Shaping a nanobody against a putative pterin-4-alpha-carbinolamine dehydratase

A glutamate sat on one of the target's strands at this binding site, its charged side chain surrounded by a mix of polar and hydrophobic neighbours, with a loop close by. The target was a putative pterin-4-alpha-carbinolamine dehydratase, possibly just one domain of it, and the binder was a 118-residue nanobody. All structures and binding outcomes here were computed, and none has experimental support.

Target sequence: MSHKLTGSARETALAGLPGWTDVPGRNAMTKSFKFADFNAAFGFMTRVALAAEKANHHPEWFNVYNRVEVILSTHDSGGVTDKDIALAQFMESVSGG

Starting nanobody: QVQLVESGGGLVQPGGSLRLSCVASGFDSYSHVNNWFRQAPGKEREFVAGVITLIRKTYYADSVKGRFTVSRDDAKNTVYLQMNSLKPEDTGVYYCKRWNEDLQRFLWGQGTQVTVSS

Predicted structure:
């Protein structure tokens, strides 16, 4: 069971994820990714989708051409958990390539 | 020049309405996150309302839900905050905060004063 990150633990986790920011009115975190073209954006989404399904933890996201906007939160916990941090870290690991 | 300029503040009686504007210069028409914050004298800035652009989700602080509405006009590169049923506790300087895609960071405006008279 994932527990909601609060206080300094949450601040530390977000500091390690450049470009991610809180969604203060909705205990969540968000980032916009920009790619060279649609193929790169869709390839990113495909790689993330496989990891998300394996983890049984999925993003809210939206794609227009070369951009992917992502919101991460754990609905059952009412906020950001280590599952959200792990998925964000994976997104960062595959967004460069 | 890259900047955010808020306007529309003023003095209003309790129960009144104001519409704030935040005009962006030097920003791409796309902006991932657009937020409004406010700061009362002697207090820290607090979140008021925001919108995430592509997903088009809006979100509000509990203290303003049902009274405030955030919206955008992409053609004017402007974000609005409609404030209805204003209360003395809504008094403060209102700031817009917006992601700049070229700089890869948030920028703040200089603020606009809202005063709700008691």
């Amino acid at each position: 069971m994932s527990h909601k990150l609060t206080g300094s633990a949450r601040e530390t986790a977000l500091a390690g994820l450049p470009g991610w920011t809180d969604v203060p009115g909705r205990n969540a975190m968000t980032k916009s990714f920009k790619f060279a073209d649609f193929n790169a954006a869709f390839g990113f989404m495909t790689r993330v989708a496989l990891a998300a399904e394996k983890a049984n933890h999925h993003p809210e996201w939206f794609n227009v051409y070369n951009r992917v906007e992502v919101i991460l939160s754990t609905h059952d916990s009412g906020g950001v958990t280590d599952k959200d941090i792990a998925l964000a870290q994976f997104m960062e690991s595959v967004s460069g390539g | 020049q890259v900047q955010l300029v808020e306007s529309g503040g003023g003095l209003v009686q309790p129960g009144g309405s104001l519409r704030l504007s935040c005009v962006a210069s030097g920003f791409d028409s796309y902006s991932h996150v657009n937020n409004w914050f406010r700061q009362a004298p002697g207090k820290e800035r607090e979140f008021v309302a925001g919108v995430i652009t592509l997903i088009r989700k809006t979100y509000y602080a509990d203290s303003v839900k049902g009274r405030f509405t955030v919206s955008r006009d992409d053609a004017k590169n402007t974000v609005y905050l409609q404030m209805n049923s204003l209360k003395p506790e809504d008094t403060g300087v209102y700031y817009c905060k917006r992601w700049n895609e070229d700089l890869q960071r948030f920028l703040w405006g200089q603020g606009t004063q809202v005063t709700v008279s008691s």

Residues are numbered sequentially along each chain, without an antibody numbering scheme. At each step a script made one swap in the current lead, the best design so far, and the variant was compared with that lead.

Step 1. I52F put an aromatic ring into the binder's CDR2, where Ile52 had packed against the target's Val23, Thr30 and Ile71. The predicted change in binding was a decrease. The variant had no dependable docked position. Phenylalanine suits such a largely nonpolar patch chemically, so the ring may simply have been hard to accommodate in this particular design.

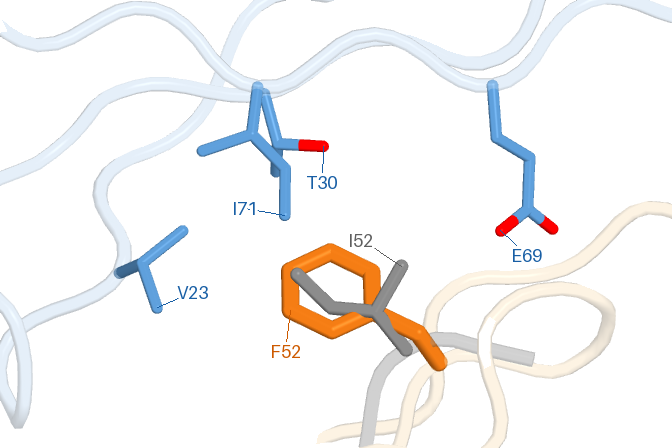
I52F beside the target's Val23, Thr30, Glu69 and Ile71, with the old side chain gray, the new one orange and target residues blue. Dashes in these pictures mark polar contacts in a single prediction; the discussion ignores those that don't recur across predictions.

Step 2. Y30T shortened a CDR1 tyrosine that had hydrogen-bonded to the target's Ser32 and Glu69, the site's glutamate, and rested against both and Arg67. With this swap, recognition of the target was expected to deteriorate. No convincing complex emerged. Threonine kept a hydroxyl, but probably lacked the ring's reach and packing surface.

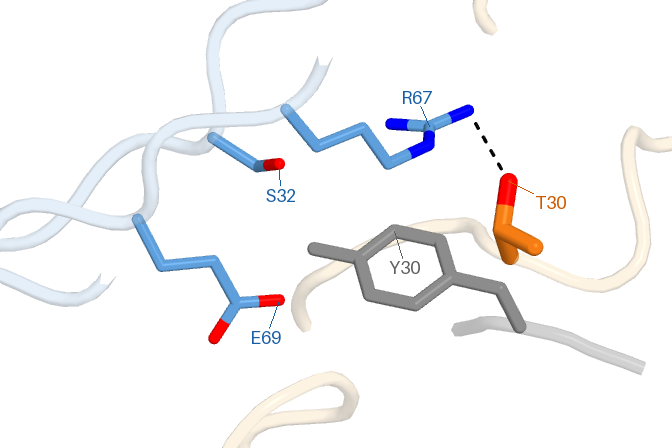
Y30T with the target's Ser32, Arg67 and Glu69.

Step 3. F106R replaced a CDR3 ring that had leaned on the target's Thr21. Modelled binding after the swap was reduced, and the nanobody's placement became uncertain. A flexible, charged arginine was likely a poor substitute for a flat hydrophobic surface against this loop.

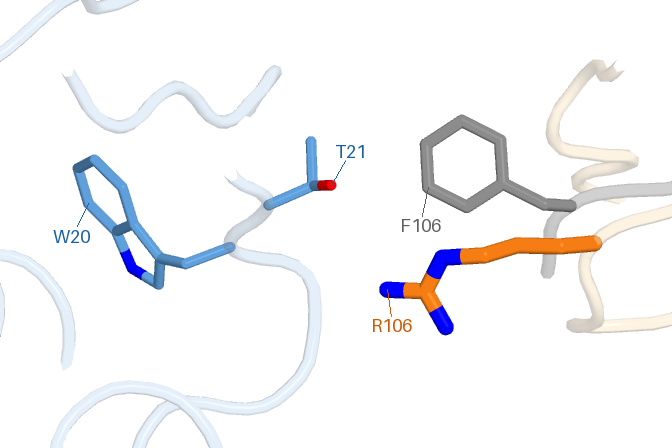
F106R, laid onto the earlier design's pose, near the target's Trp20 and Thr21.

Step 4. Y59D changed a CDR2 tyrosine that had lain against the target's Val23 and Arg26. With it applied, binding was predicted to weaken, and no trustworthy pose was found. Aspartate could in principle pair with the arginine, but it is short and offers the valine little, which suggested that packing mattered more here.

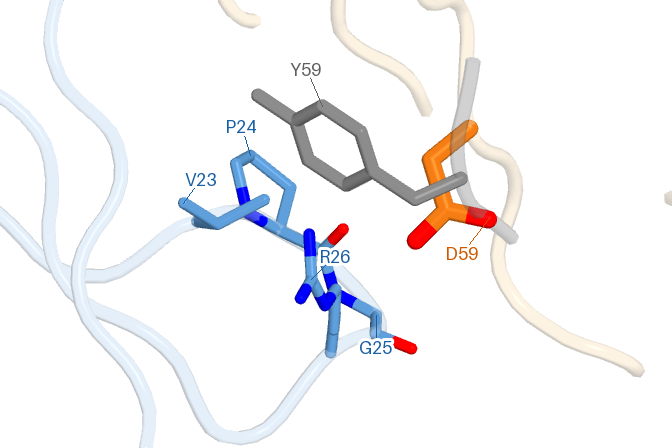
Y59D alongside the target's loop from Val23 to Arg26.

Step 5. H32Y enlarged a CDR1 histidine. It had hydrogen-bonded to the target's Thr30 and the backbone of Ser32, while touching those residues, Lys31 and Glu69. The mutant looked like a setback in the prediction, with no settled binding mode. Tyrosine presumably could not reproduce the bonding geometry of histidine's compact, nitrogen-bearing ring.

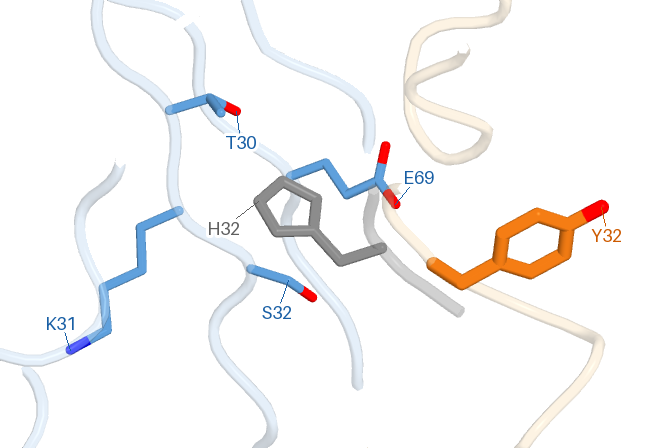
H32Y, placed on the earlier design's pose, with the target's Thr30, Lys31, Ser32 and Glu69.

Step 6. I52N swapped the binder's Ile52, still in contact with the target's Val23, Thr30 and Ile71, for a polar residue of similar size. The computed effect on binding was a decrease. The model could not place the variant reliably, perhaps because an amide pays to shed its water and gains little from nonpolar neighbours.

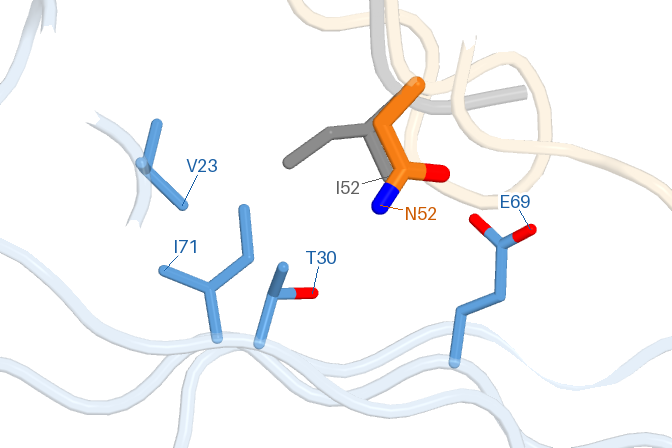
I52N, overlaid on the earlier design's pose, among the target's Val23, Thr30, Glu69 and Ile71.

Step 7. T53V traded a hydroxyl for a methyl group in CDR2, where Thr53 had only grazed the target's Glu69. Predicted recognition deteriorated, and the docking was left in doubt. So faint a contact did not explain the result, though the hydroxyl may have helped shape the binder's own loop.

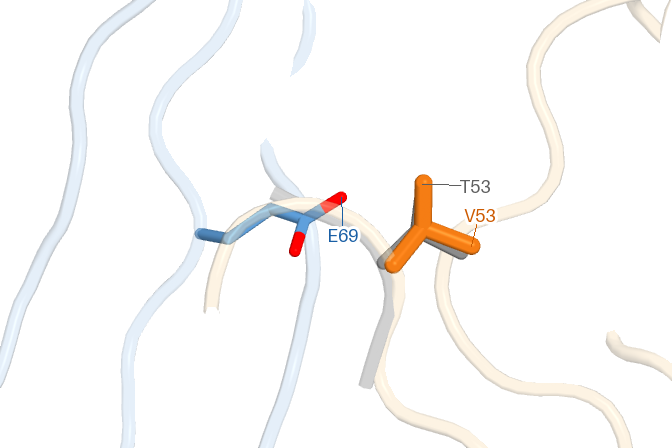
T53V next to the target's Glu69.

Step 8. L54V trimmed a CDR2 leucine that had nestled against the target's Phe62, Val64 and Glu69 and made a backbone hydrogen bond to Glu69. Binding came out reduced in the model, which offered no credible pose. Valine is shorter and branches closer to the backbone, so it probably fell short of the hydrophobic pair.

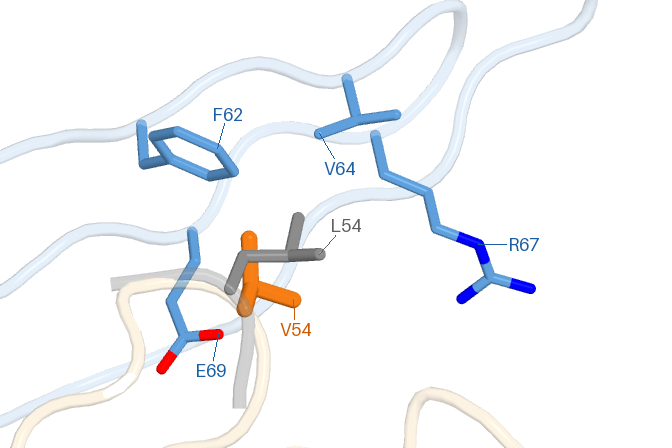
L54V with the target's Phe62, Val64, Arg67 and Glu69.

Step 9. Y30A cut the binder's Tyr30, with its contacts to the target's Ser32, Arg67 and Glu69, down to a methyl group. With that swap in place, binding was expected to be weaker. The complex lost any well-defined arrangement, plausibly because both ring and hydroxyl were gone.

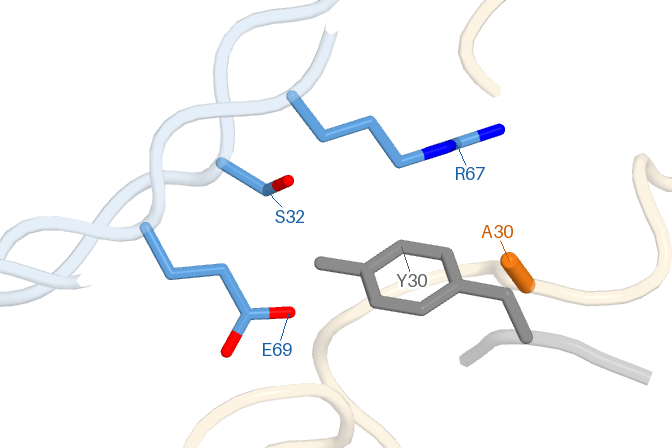
Y30A near the target's Ser32, Arg67 and Glu69.

Step 10. Y30S put a small hydroxyl-bearing residue in place of the same tyrosine, which had spanned the target's Ser32, Arg67 and Glu69. This mutant looked like a loss for predicted binding, again without a secure pose. Threonine, alanine and serine together suggested that the position needed a long reach or a broad ring, with or without a hydroxyl.

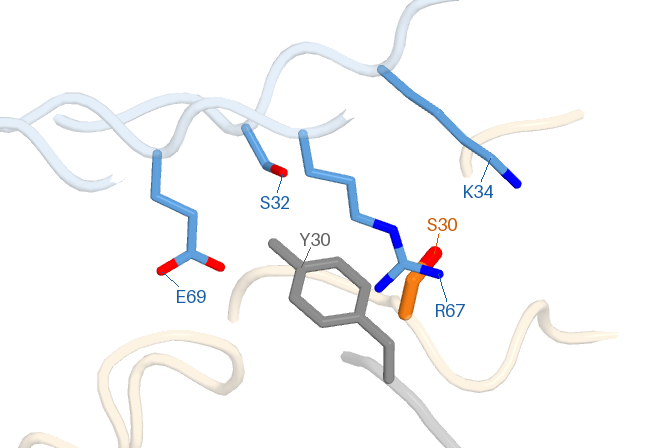
Y30S with the target's Ser32, Lys34, Arg67 and Glu69.

Step 11. I55K brought a positive charge into CDR2. The binder's Ile55 had packed on the target's Glu69 and Ile71, with a backbone hydrogen bond to Glu69. The modelled change in binding was a decrease, and no reliable complex formed. Despite the nearby glutamate, the spot seemed to call for nonpolar packing more than for an opposite charge.

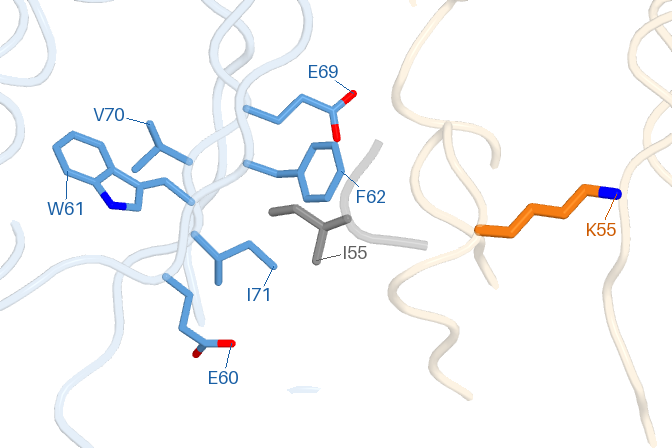
I55K, set on the earlier design's pose, near the target's Glu60, Trp61, Phe62, Glu69 and Ile71.

Step 12. I55P placed proline at the same position, where isoleucine had touched the target's Ile71 and bonded through its backbone to Glu69. Recognition was predicted to suffer, and the binder's position was unresolved. Proline has no backbone NH and restricts the chain's shape, either of which could have disrupted that bond.

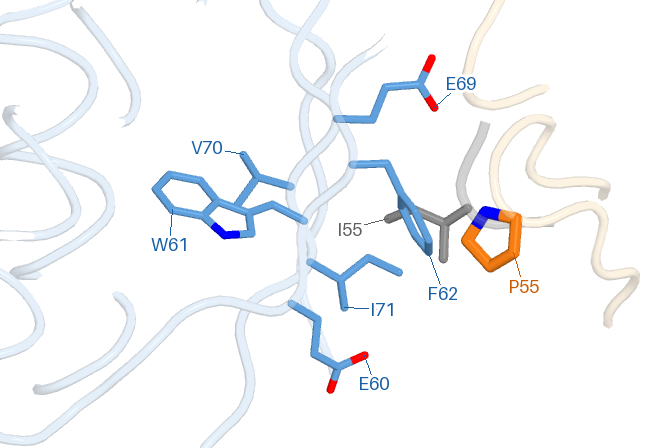
I55P facing the target's Glu60, Trp61, Phe62, Glu69 and Ile71.

Step 13. D28T removed a negative charge from CDR1, at an aspartate with no consistent target contact. Predicted binding after the swap was improved, and this variant replaced the starting design as the current lead. Thr28 made no lasting contact either, but the binder's Tyr59 now packed on the target's Pro24. The benefit was probably indirect, and the contacts did not reveal its cause.

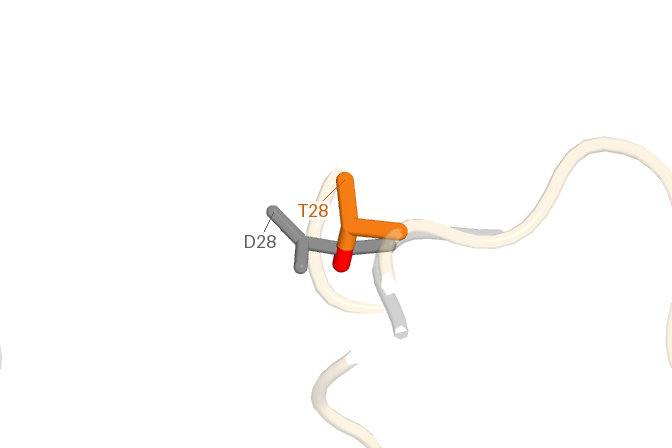
D28T, with no target residue close enough to be drawn.

Step 14. I55M offered a longer, unbranched side chain. In the current lead, the binder's Ile55 touched the target's Trp61, Phe62, Glu69 and Ile71 and had its backbone bond to Glu69. With the swap applied, computed binding was enhanced, and methionine was carried forward. Met55 kept all of this and reached the target's Val70 too. Unlike lysine or proline, it likely supplied adaptable nonpolar packing while leaving the backbone free to bond.

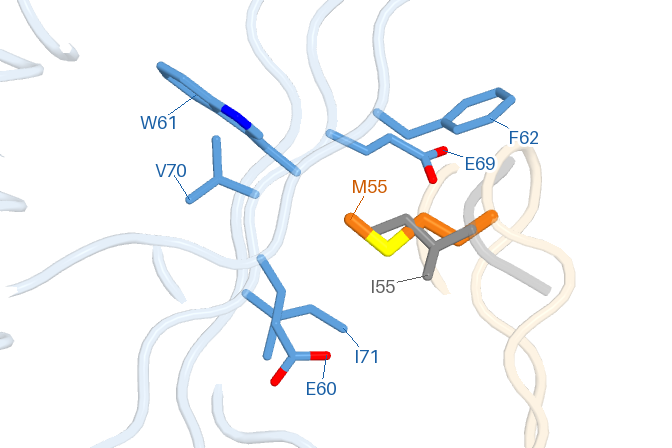
I55M against the target's Glu60, Trp61, Phe62, Glu69, Val70 and Ile71.

Step 15. Q104N shortened a CDR3 glutamine that had no regular partner on the target. In the prediction the mutant looked like a wash, so the current lead kept Gln104. Asn104 just brushed the target's Gly19, while the binder's His32 lost its hydrogen bond and packing with Thr30. Those shifts apparently had little net effect.

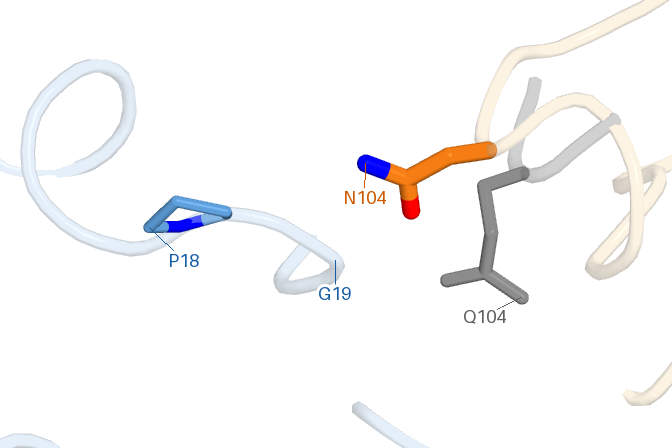
Q104N near the target's Pro18 and Gly19.

Step 16. N35S made a CDR1 side chain smaller, where Asn35 had made only glancing contact with the target's Pro24. The predicted change in binding was an increase, and the variant became the current lead. Ser35 packed on Pro24, and so did the binder's Val33. Removing the amide may have let the proline settle closer to the nanobody.

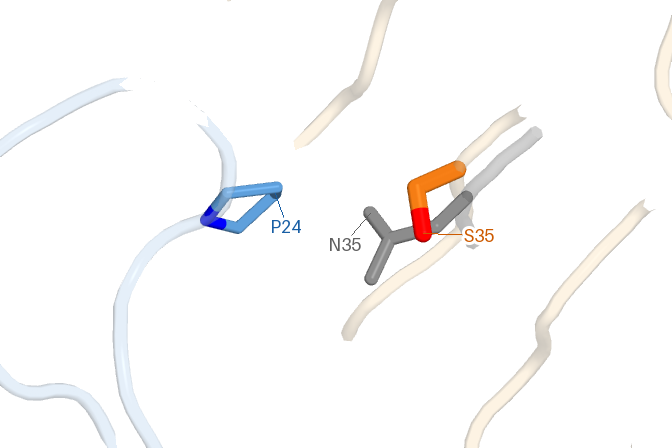
N35S beside the target's Pro24.

Step 17. I52F repeated the swap from step 1, now alongside D28T, I55M and N35S. Here the binder's Ile52 only skimmed the target's Val23, Pro24, Thr30, Glu69 and Ile71. Recognition was predicted to improve, and the swap was kept. Phe52 packed against Val23, Thr30, Glu69 and Ile71. The binder's Phe37, Leu54 and Lys57 gained packing on the target's Pro24, Asn63 and Glu60, respectively, while its Tyr30 lost hydrogen bonds to Ser32 and Glu69 and packing on Ser32. The ring plausibly filled space that isoleucine no longer filled snugly, though which earlier swap allowed this was not isolated.

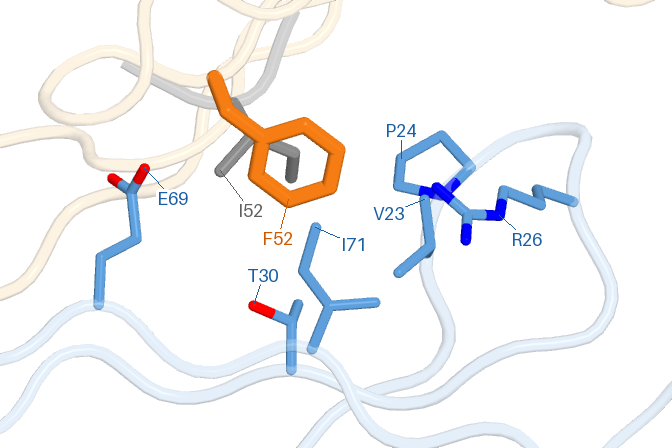
I52F with the target's Val23, Pro24, Arg26, Thr30, Glu69 and Ile71.

The best design overall carried D28T, N35S, I52F and I55M. Its predicted binding was far better than the starting design's, and its interface was modelled with confidence.

Final nanobody: QVQLVESGGGLVQPGGSLRLSCVASGFTSYSHVNSWFRQAPGKEREFVAGVFTLMRKTYYADSVKGRFTVSRDDAKNTVYLQMNSLKPEDTGVYYCKRWNEDLQRFLWGQGTQVTVSS

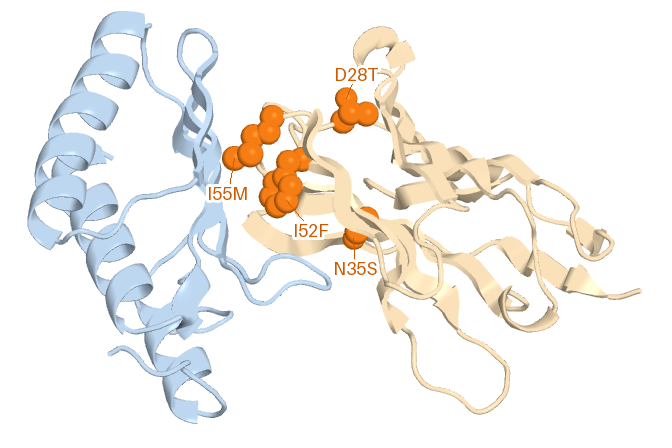
The whole final complex, with the target pale blue, the binder pale orange and the side chains that differ from the start as orange spheres.

On the target's strands, the predictions favored a hydrophobic CDR2: leucine at binder position 54 against Phe62 and Val64, and methionine at 55 against Trp61, Phe62 and Ile71, both with backbone hydrogen bonds to Glu69. Position 52 did best with a nonpolar side chain, and preferred phenylalanine only once other swaps were in place. In CDR1, Tyr30 ended up against the target's Arg67 and His32 hydrogen-bonded to its Thr30. The binder's Lys57 and Glu101 formed salt bridges with Glu60 and Arg67, though neither was varied.

On the target's loop, the models favored close packing around Pro24, with a small serine at binder position 35 among Val33, Phe37, Phe47, Lys97 and Phe106. They also favored rings at 59, against Val23 and Arg26, and at 106, against Thr21. Away from the interface, threonine beat aspartate at 28.

The swaps to avoid, by these predictions, were small residues at 30, tyrosine at 32, asparagine at 52, valine at 53 or 54, lysine or proline at 55, aspartate at 59 and arginine at 106. All were tried only in the starting design, and I52F showed that a predicted outcome can reverse when the rest of the binder changes.